The target is a DUF4404 family protein from a Betaproteobacteria bacterium, and the binder is a nanobody. The site is mostly helix surface, and it poses a mixed problem: small greasy patches sit close to several acids and a few basic side chains. A binder has to cover the grease without leaving the charges unanswered. Every structure and every outcome described here is computed, and nothing has been measured.

Target sequence: MSEPQNSASTGSERKVDLREVERLVTAIEDDLAKVRSGSADVQALRDEVDSLKQLLDSGATTHEPVHDRLRSLHGLLDTLVDDAIQGARYVAEIGRMLGM
Starting nanobody: QVQLVESGGGLVQAGGSLRLSCAASGFTSPPLLMRWYRQAPGKEREWVAAISSIRGSTYYADSVKGRFTISRDNAKNTVYLQMNSLKPEDTAVYYCNVIALDRGGHGVNYWGQGTQVTVSA

This is the structural model for those sequences.
Amino acid sequence: MSEPQNSASTGSERKVDLREVERLVTAIEDDLAKVRSGSADVQALRDEVDSLKQLLDSGATTHEPVHDRLRSLHGLLDTLVDDAIQGARYVAEIGRMLGM
Amino acid sequence: QVQLVESGGGLVQAGGSLRLSCAASGFTSPPLLMRWYRQAPGKEREWVAAISSIRGSTYYADSVKGRFTISRDNAKNTVYLQMNSLKPEDTAVYYCNVIALDRGGHGVNYWGQGTQVTVSA
């Protein structure tokens, strides 16, 4: 007996759709490219997006590294000033992907 | 309970150096971004430096570039600010700030109580 109680939760994401992650990364990258002068907060976001993009491009397809990078990006978007990149939209999307 | 404890402040002559520390504890997940801010009397709090957890990238305000260095010790969850060539205009209360996830997975800013740096002419 592997589980003593049934959990009806559908929000627990052990696997993310890497195609959706790639589309998200591209969208955020495009928005960040429109910001001409970056505050340190914008540069930190660019660095996180670049790191996630490099992970995807390297062919690393395991869920754990991608989940970790998505959690980090979510946390930064959730806390940083969002003038030009519609951070609230991205926060909601990443939250859905992570089962939040 | 999340705690940020700054230390290393004090009185120093212009041209001198100080090293600030910020020890972070009580986080449920590793910090994402660690920053230093400062606030001089009668002025708004201003950003000074930041270090990200990914790659350890560092960022500086123009007013401190070349004089200040931010670093971290990941094993100790501690961030440092090495301040060289100090000027009277660097006089301020220096605050540590950490972005990290709360228990719900949402990003939150955490602030320390600050440490006073006074640079005499």

Numbering is sequential along each chain. In the starting model, the nanobody's first loop sets L32 on the target's S72, G75 and L76, sets L33 on A44 and L76, and pairs R35 with the acid D41. In the second loop, I54 rests on S51 and R69, R55 forms a salt bridge with D47, and S57 hydrogen-bonds to D47. Next to that loop, Y59 lies over A40, Q43 and A44. In the third loop, I99 covers L76, T79 and L80, while the backbones of G105 and G107 hydrogen-bond to H74 and D78. This design is the current lead.

The first mutant carries two swaps, R55→G and I99→L. It ranks worse, so the starting design remains the current lead. R55 holds the target's D47 by charge and also hydrogen-bonds to Q54; glycine has no side chain to do either, which may be part of the loss. I99→L trades one greasy residue for another of the same size, so its share is harder to guess. The mutant's pose is too uncertain to show new contacts.

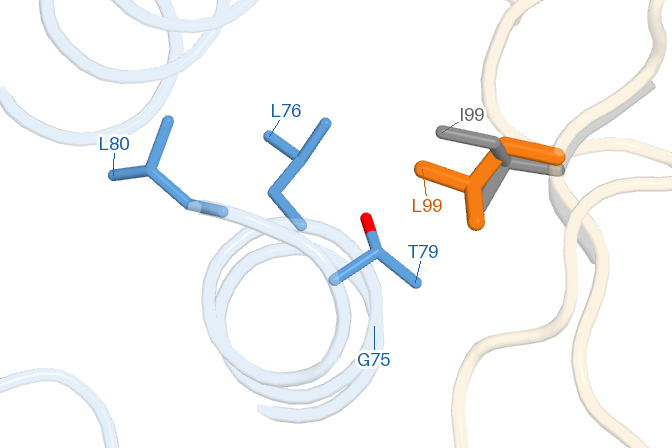
I99→L on the nanobody, with the old side chain in gray, the new one in orange, and the target's G75, L76, T79 and L80 in blue. In every panel, a dashed line is a polar contact in that particular model; the description keeps to bonds found in a majority of the models.

Next come I99→L, G104→F and G107→K together. This mutant ranks far worse, and the current lead is unchanged. Before the swaps, G104 only grazes the target's M100, and G107 gives a backbone hydrogen bond to D78. Lysine's charge should suit D78, so charge is not the obvious problem; two large side chains in place of glycines may simply crowd the loop. No reliable pose comes back to test that.

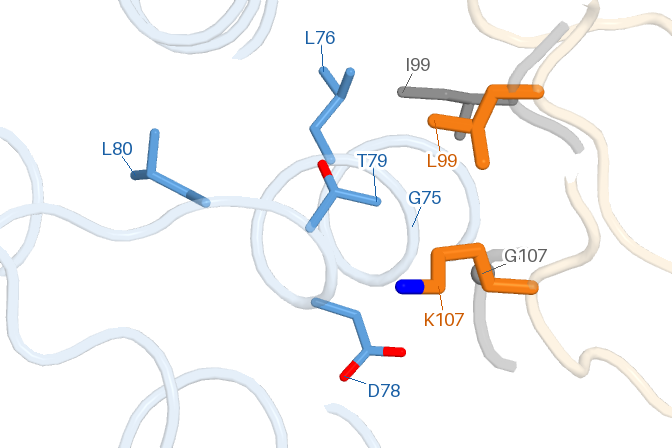
I99→L and G107→K, drawn with the target's G75, L76, D78, T79 and L80.

S57→K and H106→D are tried as a pair. The complex is predicted to be strongly destabilized, and the lead stays put. S57 hydrogen-bonds to the target's D47, an acid that a lysine could in principle also satisfy. H106 sits lightly near H74, D78 and M100, and an aspartate there brings a negative charge close to D78, so repulsion is a plausible cause. The two swaps are not separated, and the new contacts can't be read.

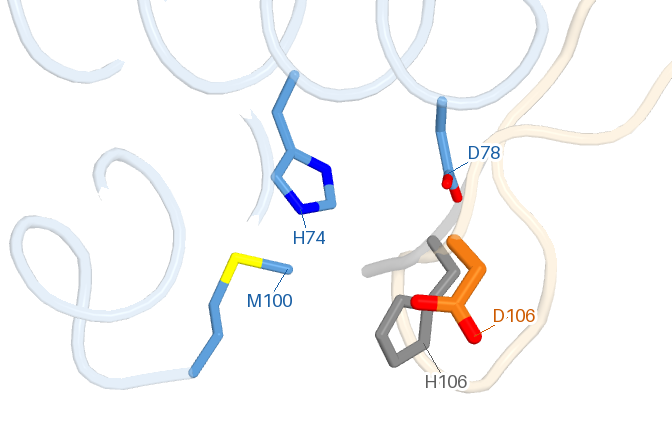
H106→D beside the target's H74, D78 and M100.

L33→Y is made alone. Predicted binding is far weaker, and the starting design is still the lead. L33 is a greasy contact for the target's A44 and L76. Tyrosine is larger and carries a polar hydroxyl, so it may not fit the space leucine fills in this version of the binder. The model gives no dependable placement for the new ring.

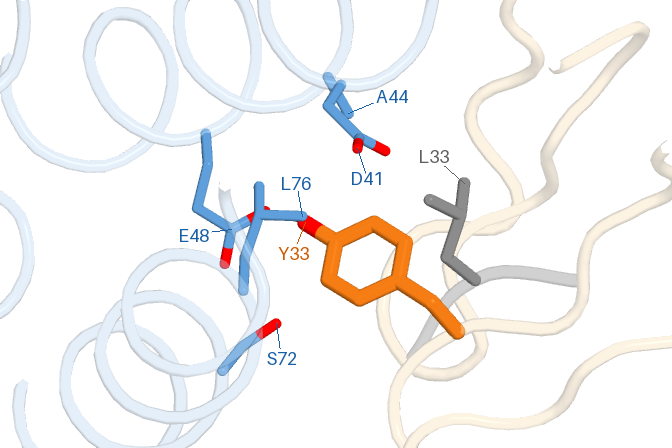
L33→Y, with the target's D41, A44, E48, S72 and L76.

The following mutant joins Y59→W to R103→G. It ranks better and becomes the current lead. Y59 touches A40, Q43 and A44 on the target; W59 keeps Q43 and A44, gives up A40 and reaches D47. Residue 103 has no steady contact before or after, so the visible change at the interface belongs mainly to the tryptophan, whose larger aromatic surface may help. R55 also picks up a contact with D50. Still, the pair is tested only as a pair.

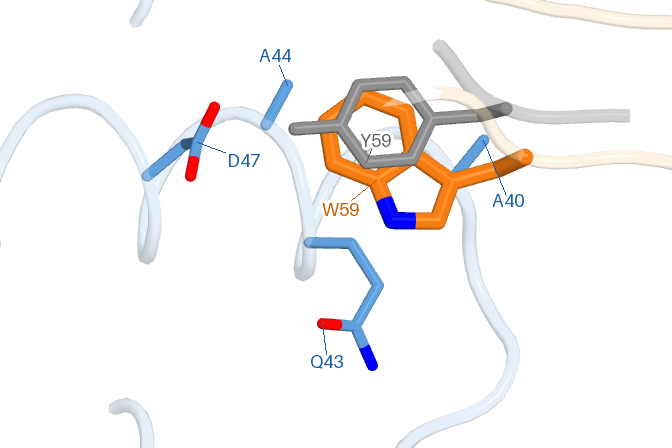
Y59→W over the target's A40, Q43, A44 and D47.

On this new lead, L32→M and G105→D go in together. The mutant ranks far worse, so both are dropped. L32 rests on the target's S72, G75 and L76, and methionine is also greasy, which makes it the less obvious suspect. G105 lies close to H74 and M100 with no side chain at all; aspartate adds both bulk and charge there, and that may be what hurts. Without a trustworthy pose, this remains a guess.

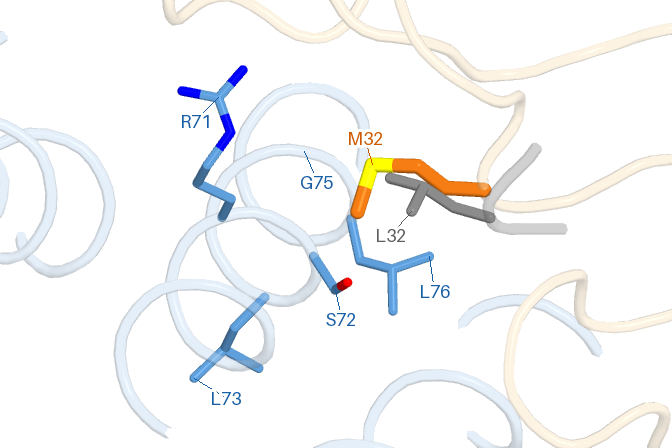
L32→M near the target's R71, S72, L73, G75 and L76.

L32→I is tested by itself. It ranks about level with the current lead, which is kept. Isoleucine touches the same three target residues as leucine: S72, G75 and L76. The two side chains match in size and greasiness, which probably explains the tie. The only listed loss is elsewhere, where I99 lets go of L80.

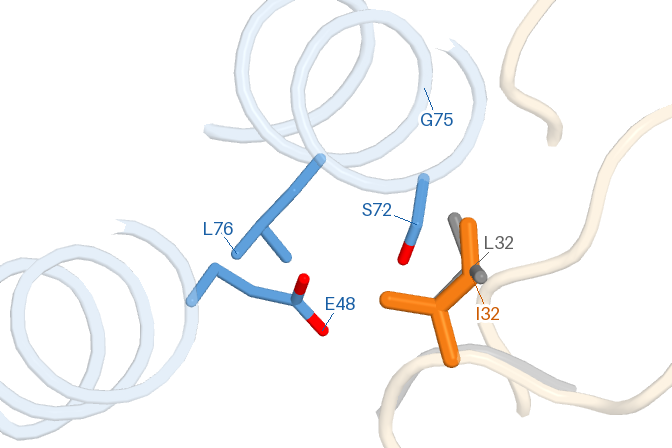
L32→I, with the target's E48, S72, G75 and L76.

Three swaps arrive at once: L33→N, S52→K and N109→L. Binding is predicted to be far worse, and the lead doesn't move. L33 now covers A44, L76 and L80 on the target, and asparagine puts a polar group against that greasy patch, a likely cost. S52 hydrogen-bonds to D47, while N109 only brushes T79. The model can't place the changed loops with confidence, so the blame can't be divided.

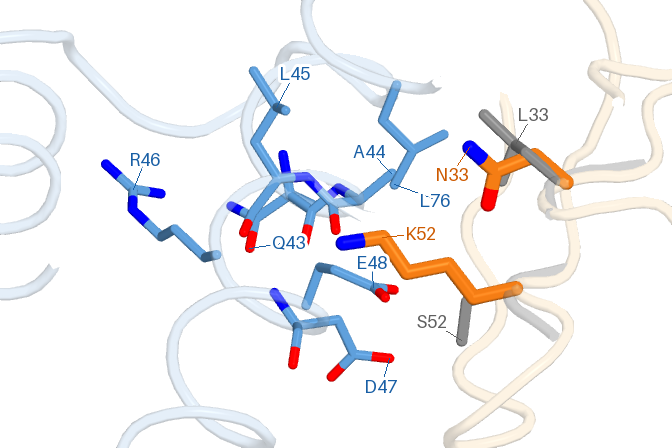
L33→N and S52→K laid onto the earlier design's pose, with the target's Q43, A44, L45, R46, D47, E48 and L76.

I54→Y is a single swap. It ranks better and is carried forward as the current lead. I54 touches D47, E48, S51 and R69 on the target; Y54 keeps only S51 and R69. The contact list shrinks, so it doesn't explain the gain by itself. An aromatic ring against an arginine is usually a favorable pairing, and that may be what counts here. Nearby, R55 shifts its packing from D47 and D50 to S51.

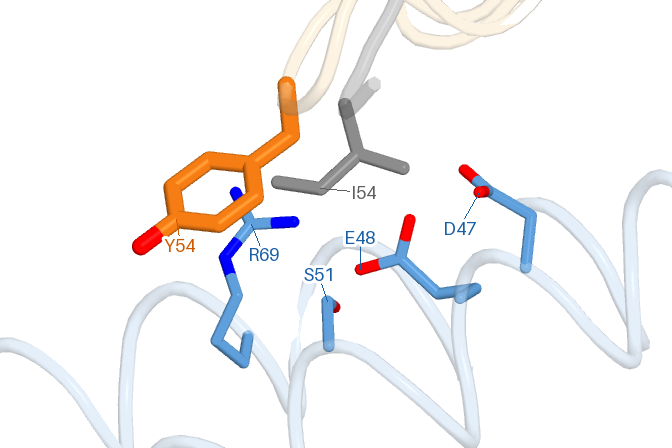
I54→Y, with the target's D47, E48, S51 and R69.

R55→S follows, alone. It ranks about the same as the current lead and is not adopted. R55 holds a salt bridge with the target's D47, leans on S51 and hydrogen-bonds to Q54. S55 keeps just one tie, a hydrogen bond to D47. That the prediction hardly moves suggests the salt bridge adds little net benefit in this context, perhaps because a small polar residue still answers the acid.

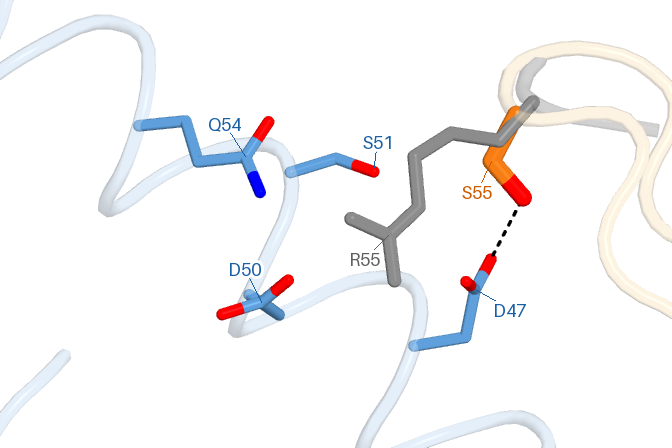
R55→S, with the target's D47, D50, S51 and Q54.

L33→Y, R55→S and G105→A are combined. This mutant is predicted to bind better, and it takes over as the current lead. L33 had rested on A44 and L76; Y33 keeps A44, adds D47, and hydrogen-bonds to the side chains of D47 and E48 and to the backbone of A44 and E48. S55 again hydrogen-bonds to D47. A105 keeps the backbone bond to H74, adds one to G75, and packs against R71, H74 and M100. R55→S alone was neutral, so the gain probably needs at least one of the other two swaps, but which one is not isolated. L33→Y failed by itself on the starting design, so its value seems to depend on its surroundings.

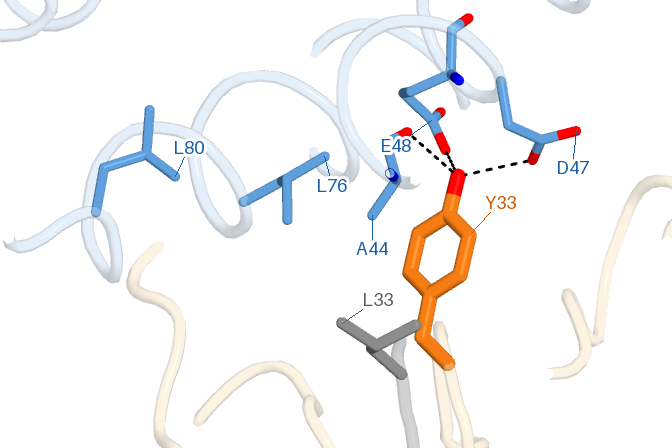
L33→Y, with the target's A44, D47, E48, L76 and L80.

Y33→I and A105→H are made together. The mutant ranks far worse, and the lead is retained. Isoleucine can't make the side-chain hydrogen bonds that Y33 gives to the target's D47 and E48. Histidine is much bulkier than the alanine that nestles by R71, H74 and M100. Either change could be costly, and the uncertain pose doesn't say which.

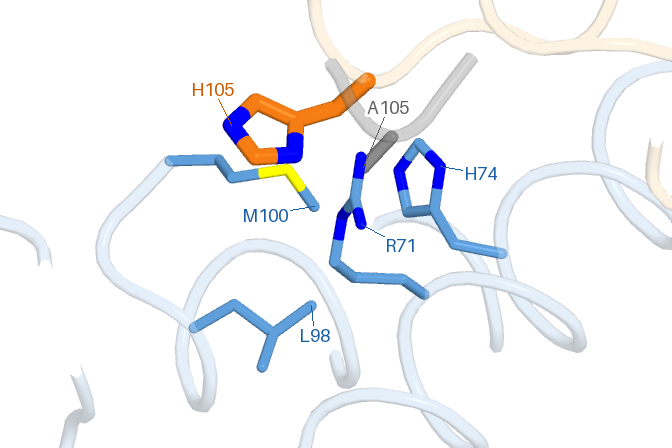
A105→H among the target's R71, H74, L98 and M100.

S57→R is tried alone. Predicted binding is essentially unchanged, and S57 stays. In this lead S57 has only a marginal contact with the target's D47, whereas R57 forms salt bridges with both D47 and D50. Opposite charges meet as expected, yet no advantage appears; the cost of holding a long, flexible side chain in place may cancel it.

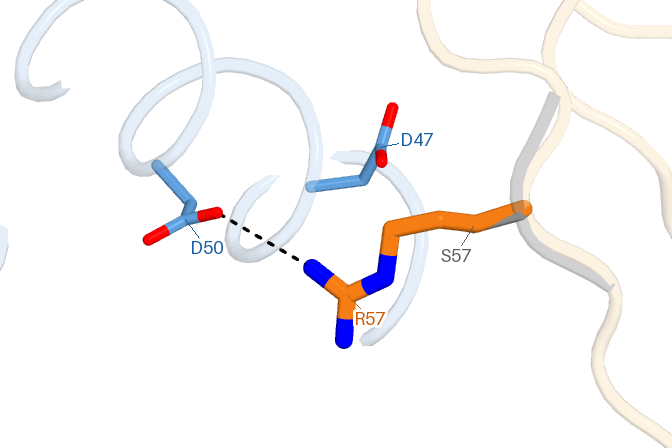
S57→R reaching toward the target's D47 and D50.

W59→Y and A105→G are paired, returning two positions to their starting residues. The complex is predicted to be heavily destabilized, and the lead stands. W59 lies on the target's Q43 and D47, and A105 on R71, H74 and M100. Both swaps take away contact surface, which fits the loss, though the two effects are not separated and the resulting pose is unreliable.

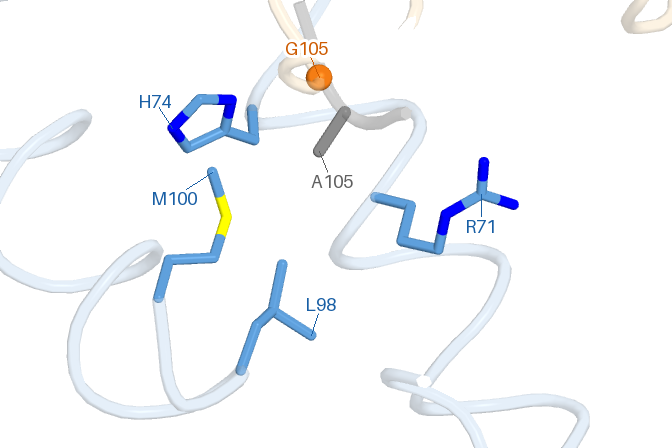
A105→G laid onto the earlier design's pose, with the target's R71, H74, L98 and M100.

S29→Y, Y33→N and Y54→Q come as a set. The mutant ranks far lower than the current lead, which is unchanged. S29 has no steady contact with the target. Y33 bonds with D47 and E48 and touches A44, while Y54 rests on S51 and R69. Asparagine and glutamine are polar but lack an aromatic ring, and losing two rings is a reasonable suspect. The model offers no firm contacts for the replacements.

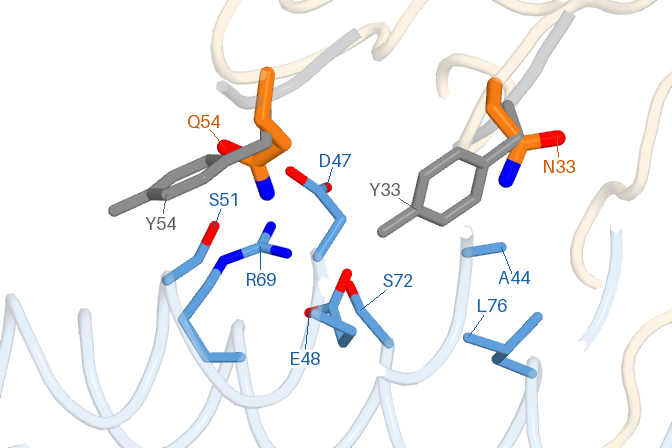
Y33→N and Y54→Q laid onto the earlier design's pose, with the target's A44, D47, E48, S51, R69, S72 and L76.

R35→Y, Y54→N and A105→E are introduced together. Predicted binding is far weaker, and the lead is kept. R35 pairs with the target's D41 and touches A40; tyrosine has no positive charge to offer that acid. Y54 again loses its ring. A105→E places an acid near R71 and H74, where charge alone might look helpful, so its size may matter more. No swap can be singled out.

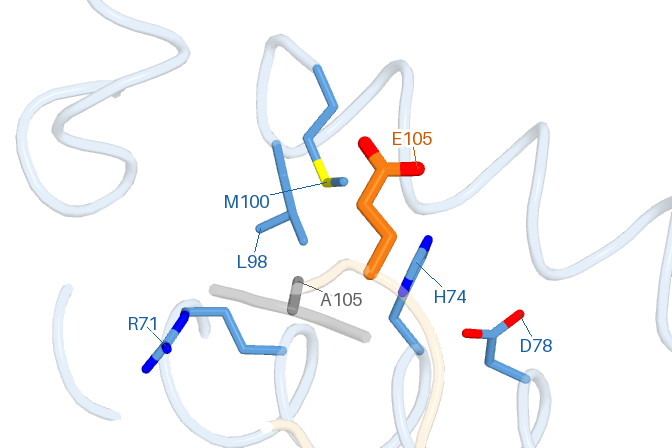
A105→E laid onto the earlier design's pose, with the target's R71, H74, D78, L98 and M100.

The overall best is therefore the lead that combines L33→Y, I54→Y, R55→S, Y59→W, R103→G and G105→A. It ranks far better than the starting design, and its modelled interface is confident.

Final nanobody: QVQLVESGGGLVQAGGSLRLSCAASGFTSPPLYMRWYRQAPGKEREWVAAISSYSGSTWYADSVKGRFTISRDNAKNTVYLQMNSLKPEDTAVYYCNVIALDGGAHGVNYWGQGTQVTVSA

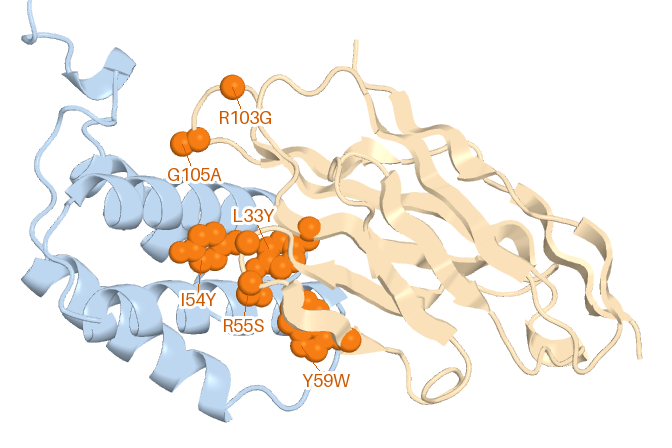
The whole final complex, with the target in pale blue, the binder in pale orange, and the side chains that differ from the start as orange spheres.

What does this target want from a binder? The predictions favor aromatic side chains at three nanobody positions. At 54, tyrosine against S51 and R69 has the clearest support, because it wins as a single swap. At 59, tryptophan over Q43 and D47 is favored, though it was never tested alone. At 33, tyrosine can answer D47 and E48, but only in the later background; leucine serves the starting design, and asparagine appears only in losing combinations.

Position 105 seems to want something very small. Alanine is in the best design, while aspartate, histidine and glutamate all appear in mutants that fall far behind, each with other swaps. R35 is worth keeping for D41, on indirect evidence. Position 32 accepts leucine or isoleucine equally.

More charge is not reliably better near D47: serine replaces arginine at 55 without loss, and arginine at 57 brings no gain. The predictions also advise caution with an acid at 106, close to D78, and with bulk in place of the third loop's glycines, although those warnings come from combined swaps.